Ranking nanobody variants against an ASCH domain protein

The target is an ASCH domain-containing protein from Bacillota.

Target sequence: MKLWDAPFNSIKNGSKTIEMRLNDEKRSTIKVNDVIVFTNISTGDKIKTKVDNLYKYKTFEELYNNHDKISIGYKIDETASFEDMYNYYSKEDIDKYGVVGIEVRVI

Starting nanobody, numbered sequentially along the chain: QLQLVESGGGLVQAGGSMRLSCAASGSISSYEMGWHRQAPGKQRELVAAIGGTTTYYDDSVKGRFTISRDNTKNTVYLQMNSLKVEDTAVYYCARLLYAFNMWGYWGQGTQVTVSS

Predicted complex (target, then binder):
Amino acid sequence: MKLWDAPFNSIKNGSKTIEMRLNDEKRSTIKVNDVIVFTNISTGDKIKTKVDNLYKYKTFEELYNNHDKISIGYKIDETASFEDMYNYYSKEDIDKYGVVGIEVRVI
Amino acid sequence: QLQLVESGGGLVQAGGSMRLSCAASGSISSYEMGWHRQAPGKQRELVAAIGGTTTYYDDSVKGRFTISRDNTKNTVYLQMNSLKVEDTAVYYCARLLYAFNMWGYWGQGTQVTVSS
């Protein structure tokens, strides 16, 4: 999985720990203890992460209410809004699949 | 809402130089910032990006373009040297929405025209 330098470093330093996705057929196969490798686009550096937890919700609003904005990938000077997720996922797909927070930890 | 305003574009002869500026209405410190361009009839493409201390350049501009920033002025720059006619495009400044690793905040663009 490739990331730009800033988000790569936020996972590397442990501030972003929750990856947010639809709980679609592909994401429903992810299991606790799976390994996800991230690659820095700018440097080629790699980090290994392990899936520690899976948090399932019906909506991103519920997810946002249960996790702090830093852990889900916002910076301290950003305003977190679950409506940002509508830029990436339709309301129909969210209602159909639900959502998942994938907790990752650098190993 | 973050606003990004590009300036510094215009007409320049091939082989010339130009510096673009991107003024942000809010902090850009610790964010990935990028310059993109869109030539007539083409899709928008990333030209250069700057993170903390790292930079990225598209192969078509390496050695000719330099991205930089001044966090105290909330401004990103693109120094363009040895300009070619194929560099003609609208240039856009963007800030990464890193929760999704996607360019999410865009400026209005500034036209750069390189004449032979």

All structures and effects on binding described here are computed by a structure prediction model, and none is measured.

Problem. Binder G51, in CDR2, only grazes target D5. What does G51S do to the starting design?

Solution. Predicted binding is improved, and this candidate becomes the current lead. S51 packs against D5 and hydrogen-bonds to it, while binder E32 shifts its packing from target W4 to D5. A small hydroxyl probably suits the aspartate, to which glycine offers no side chain.

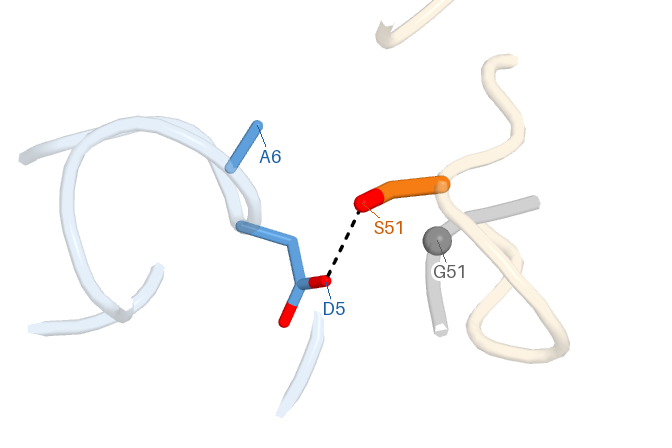
G51S beside target D5 and A6, with the old residue in gray, the new in orange and the target in blue. The close-ups each come from a single predicted structure, whose polar contacts are dashed; the description keeps to bonds found in a majority of the models.

Problem. In CDR3, binder A99 rests on target G73 and Y74, and binder W103 on target W4. How does A99E+W103F fare?

Solution. It comes out far behind in the prediction, with no reliable binding pose. Glutamate may crowd a snug site with a charge, or the smaller ring may cover W4 poorly, but the two effects cannot be separated.

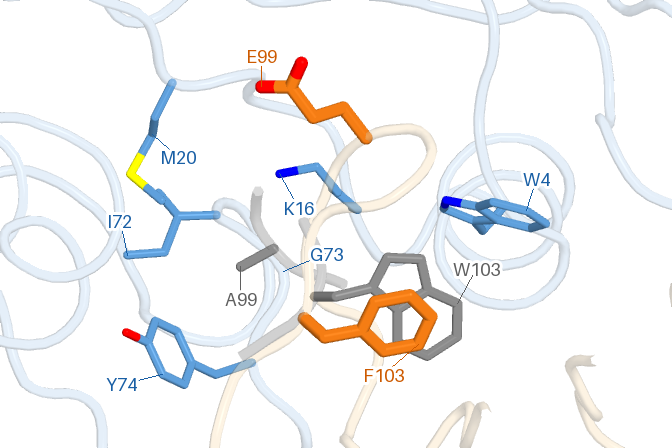
A99E+W103F laid onto the lead's pose, near target W4, G73 and Y74.

Problem. Binder N101, in CDR3, hydrogen-bonds to the backbone of target K2 and W4 and touches L3. What follows from N101V?

Solution. Predicted binding is greatly reduced, and the binder's placement becomes uncertain. Valine is similar in size but lacks the amide, which suggests that these backbone bonds anchor the loop.

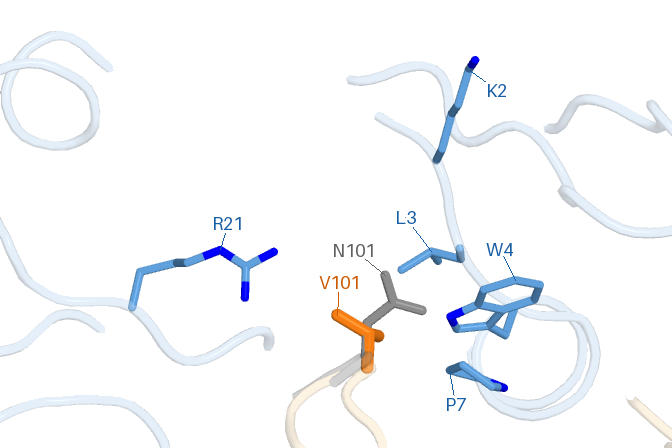
N101V near target K2, L3 and W4.

Problem. Binder T54, in CDR2, lies against target D5. What is the effect of T54V?

Solution. Predicted binding is essentially unchanged, so the lead keeps threonine. Valine has nearly the same shape and also lies against D5, implying that the hydroxyl contributes little here.

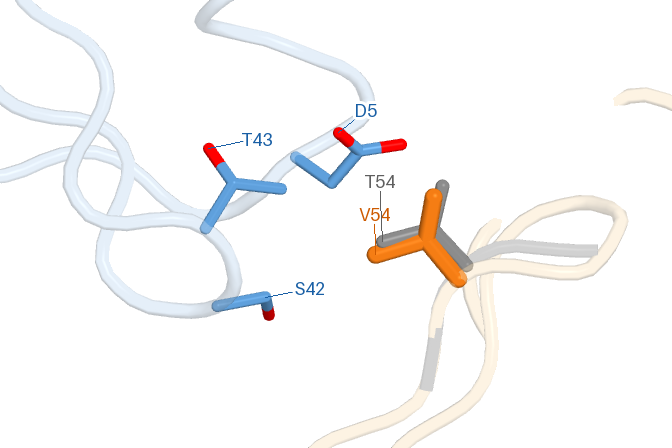
T54V beside target D5, S42 and T43.

Problem. In CDR3, binder L96 contacts target W4 and P7, while binder Y105 just reaches target D84. Where does L96Y+Y105T rank?

Solution. This candidate is far inferior by the score, and the model cannot place it with confidence. Tyrosine may be too bulky for the space by W4 and P7, though losing the ring at 105 could also matter.

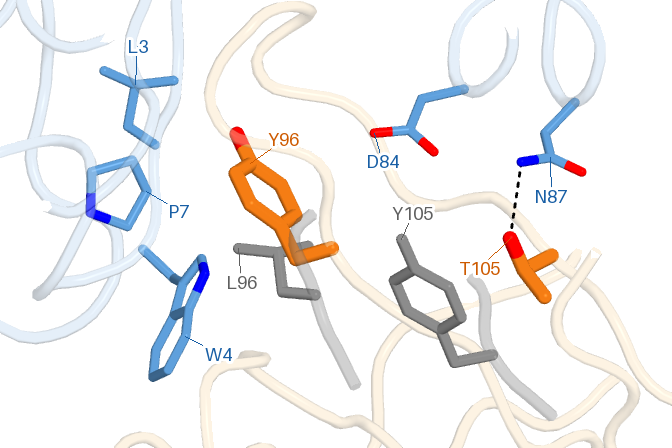
L96Y+Y105T with target W4, P7 and D84.

Problem. In CDR2, binder A49 brushes target W4, and binder Y56 covers target W4, I41 and S42. What happens with A49E+Y56F?

Solution. The pair is expected to hurt badly, and no dependable pose emerges. Since phenylalanine preserves the ring, a charge beside the largely nonpolar W4 is the likelier cause, although neither mutation is tested alone.

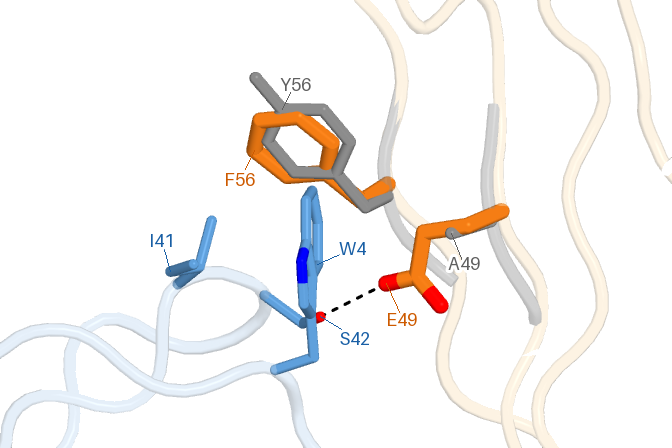
A49E+Y56F near target W4, I41 and S42.

Problem. Binder Y56 meets target W4, I41 and S42, and binder L96 meets target W4 and P7. How does Y56S+L96F compare with the current lead?

Solution. It falls far behind in the prediction, leaving no trustworthy contacts to inspect. Removing a ring at one position and adding one at the other plausibly spoils the fit around W4.

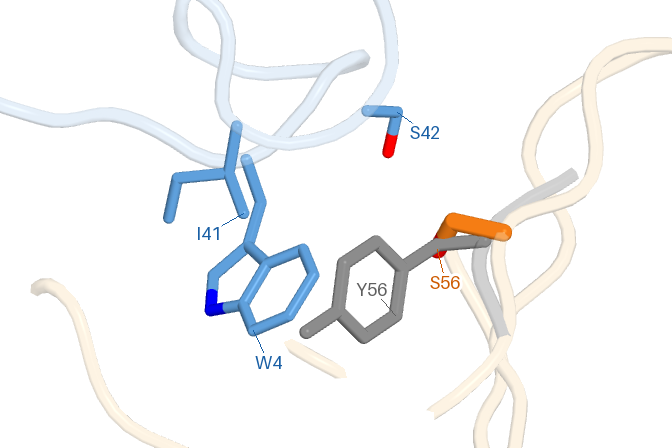
Y56S laid onto the lead's pose, beside target W4, I41 and S42.

Problem. N101I puts a larger, hydrophobic side chain where the binder's asparagine bonds to the backbone of target K2 and W4 and touches L3. What is the result?

Solution. The mutation is predicted to impair binding severely, and the pose is unresolved. As with valine, nonpolar surface apparently cannot replace an amide facing polar backbone groups.

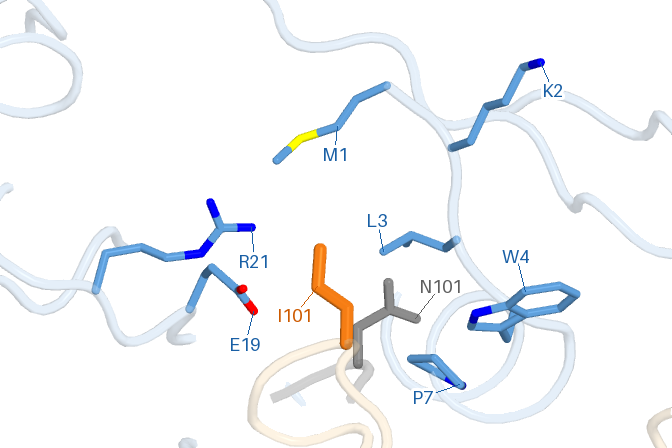
N101I among target K2, L3, W4 and P7.

Problem. Binder S30, in CDR1, hydrogen-bonds through its backbone to target K75, and binder Y56 spans target W4, I41 and S42. What does S30N+Y56L do?

Solution. Predicted binding is reduced. N30 keeps the backbone bond, but L56 reaches only W4, and binder S51 loses its hold on target D5. Leucine's shorter reach is a plausible cause, though the pairing leaves this unproven.

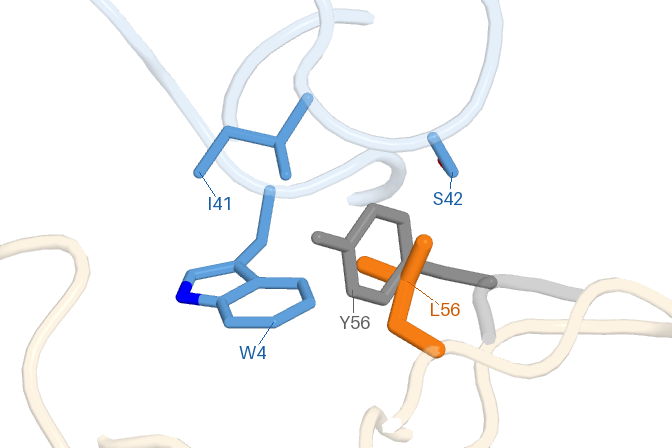
Y56L beside target W4, I41 and S42.

Problem. Binder Y31, in CDR1, leans on target K75 and E78, while binder N101 bonds to the backbone of target K2 and W4. How does Y31F+N101S perform?

Solution. By the score it is far inferior. F31 keeps the same packing, whereas S101 retains the bond to W4 and loses the one to K2. Serine may be too short to bridge them, which fits the single mutations at 101.

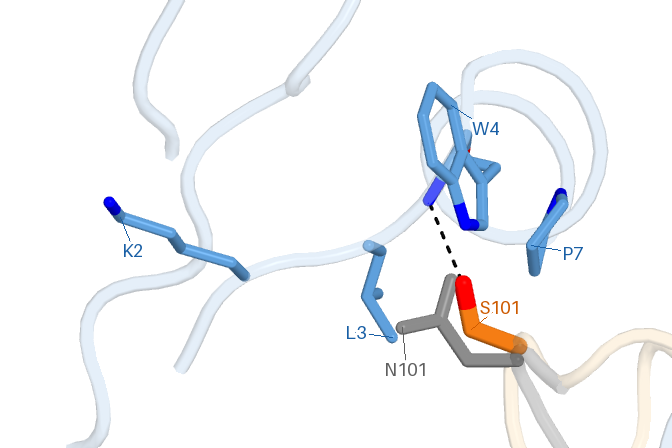
N101S beside target K2, L3 and W4.

Problem. The backbone of binder S30 bonds to target K75, and binder S51 bonds to target D5. What comes of S30D+S51Y?

Solution. The candidate comes out behind in the prediction. D30 forms a salt bridge with K75, while Y51 lies against target D5 and A6 without serine's hydrogen bond. The new charge pair seemingly fails to offset the loss of a small, well-placed donor.

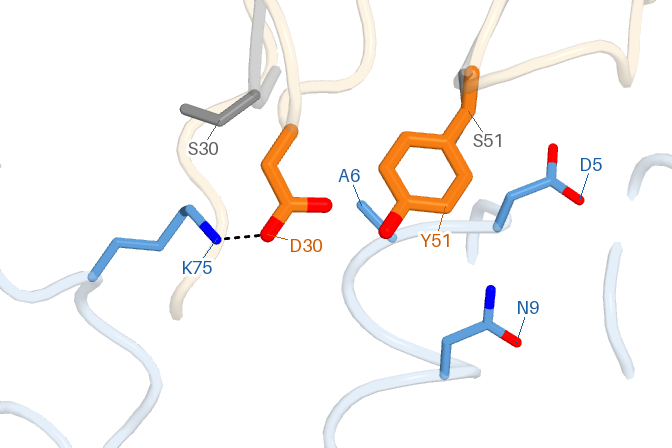
S30D+S51Y with target D5, A6 and K75.

Problem. In CDR3, binder Y98 contacts target A6, P7 and K75, hydrogen-bonding to the lysine. Binder F100 sits among target M20, D84, M85 and Y88. How does Y98V+F100Y fare?

Solution. It is superior by the score, and both mutations join G51S in the current lead. V98 keeps A6 and P7 and trades K75 for target G73. Y100 keeps the ring's packing and adds hydrogen bonds to target Y64, Y74 and D84. Either those bonds or valine's compact fit could explain the gain.

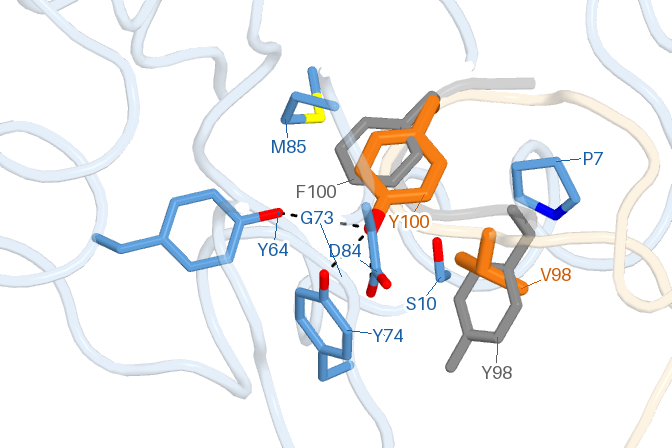
Y98V+F100Y near target P7, Y64, G73, Y74 and D84.

Problem. Binder Y100 now bonds to target Y64, Y74 and D84, and binder N101 to the backbone of target K2 and W4. What is the effect of Y100F+N101G?

Solution. Predicted binding is sharply reduced. F100 still packs among target M20, M85 and Y88, but both positions lose their hydrogen bonds, and G101 scarcely reaches target L3 and P7. Earlier leads tolerate F100, so the missing asparagine is the stronger suspect.

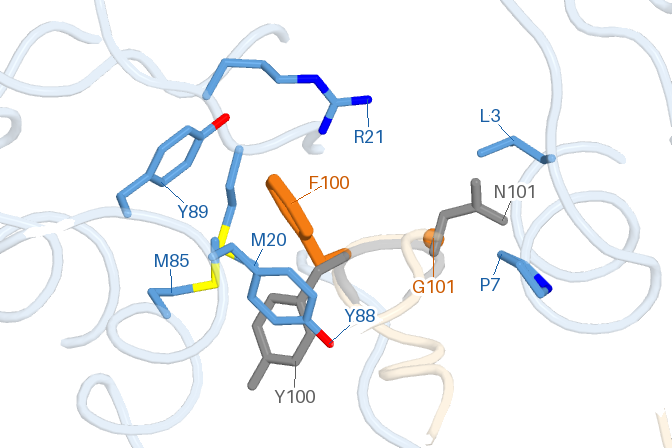
Y100F+N101G with target L3, P7, M20, M85 and Y88.

Problem. Besides making those hydrogen bonds, binder Y100 contacts target M20, D84, M85 and Y88. Binder M102, also in CDR3, touches Y88. Where does Y100A+M102E rank?

Solution. It comes out far ahead in the prediction and becomes the current lead. A100 keeps only M85 and Y88, and E102 still touches Y88. Elsewhere, binder L97 gains target Y74 and D84, and binder Y105 hydrogen-bonds to target E78. Removing the ring may let the loop settle differently, and glutamate may suit a partly exposed position, but neither can be credited alone. The tyrosine's bonds are evidently dispensable in this combination.

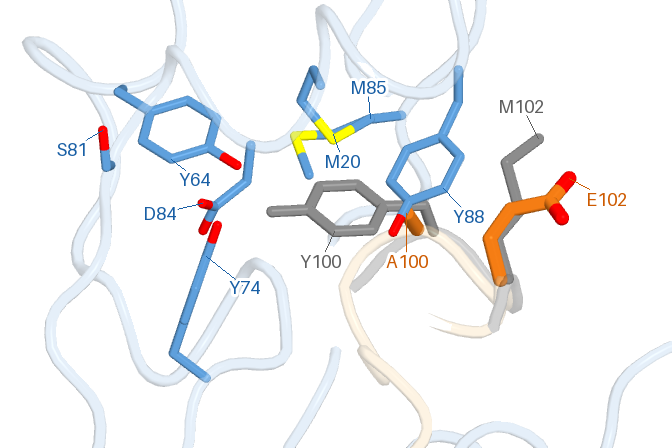
Y100A+M102E near target M20, Y74, D84, M85 and Y88.

Problem. Binder A99 sits against target G73 and Y74. What happens when A99I enlarges it?

Solution. This is expected to hurt greatly. I99 additionally reaches target M20, D84 and M85, but binder L97 loses target Y74 and D84, and binder Y105 loses its bond to target E78. The branched side chain probably wins its contacts by displacing its neighbours.

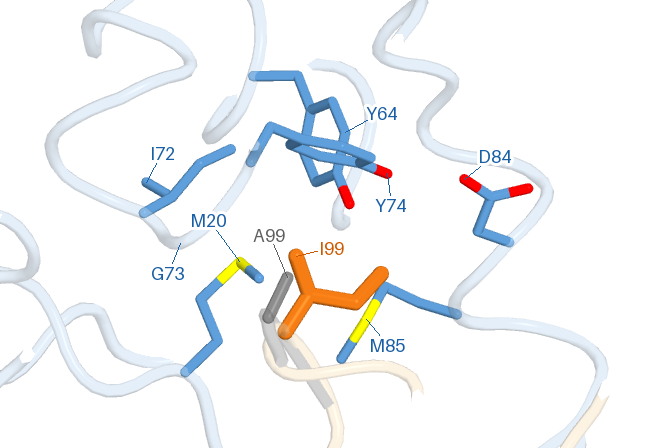
A99I among target M20, G73, Y74, D84 and M85.

Problem. Binder T55, in CDR2, skims target S42, and binder R95, in CDR3, forms a salt bridge with target E78. What does T55Q+R95H do?

Solution. The pair is predicted to impair binding. Q55 remains peripheral, H95 hardly reaches E78, and binder Y31 and Y105 lose their bonds to target D77 and E78, respectively. Histidine is shorter than arginine and mostly neutral, so the broken salt bridge is the likely cause.

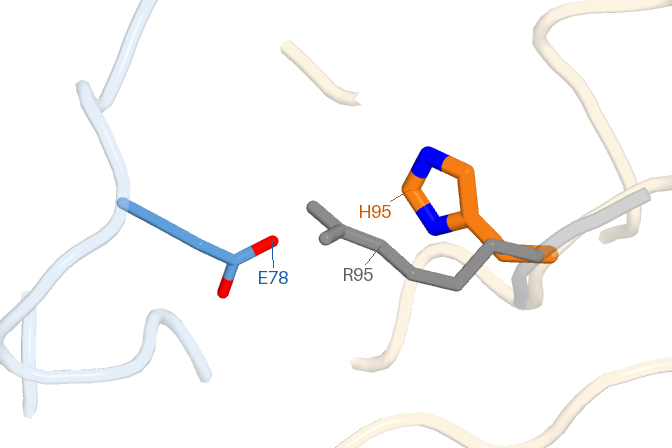
R95H beside target E78.

Problem. Binder L97, in CDR3, rests against target Y74, D84 and Y88. How does L97F compare?

Solution. It comes out about level in the prediction, and the lead keeps leucine. F97 adds target M85, but binder V98 leaves target A6, and binder W103 and Y105 lose hydrogen bonds to target Y88 and E78. Gains and losses may simply cancel.

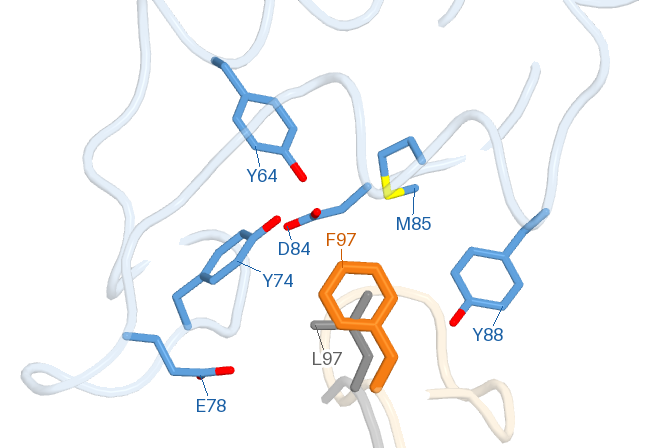
L97F near target Y74, D84, M85 and Y88.

The best candidate overall is G51S+Y98V+F100A+M102E, whose predicted binding is greatly improved over the start and whose interface is modelled with confidence.

Final sequence: QLQLVESGGGLVQAGGSMRLSCAASGSISSYEMGWHRQAPGKQRELVAAISGTTTYYDDSVKGRFTISRDNTKNTVYLQMNSLKVEDTAVYYCARLLVAANEWGYWGQGTQVTVSS

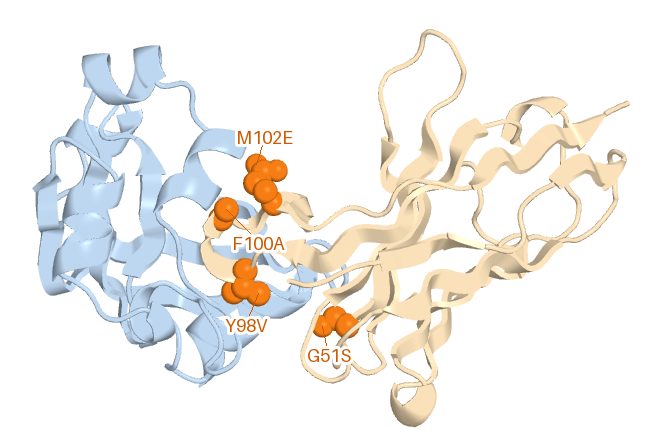
The final complex, with the target in pale blue, the binder in pale orange and side chains that differ from the start as orange spheres.

Against this target, the predictions favor a CDR3 anchored by asparagine at 101, whose amide can pair with the backbone of target K2 and W4. Target W4 is surrounded by the binder's hydrophobic L46, Y56, L96 and W103, although evidence for keeping them comes only from contacts and paired mutations. The favored polar partners are a small hydrogen-bond donor at binder 51 for target D5, and arginine at binder 95 for target E78.

Along the rest of CDR3, the predictions favor compact V98, A99 and A100 together with E102, and accept leucine or phenylalanine at 97. In CDR2, position 54 takes threonine or valine. The predictions argue against replacing binder N101 or enlarging A99 and, less certainly, against aromatic rings at 51 or 96, a charge at 49 or a smaller residue at 56. Extra contacts from one side chain appear to be worth little when they cost its neighbours theirs.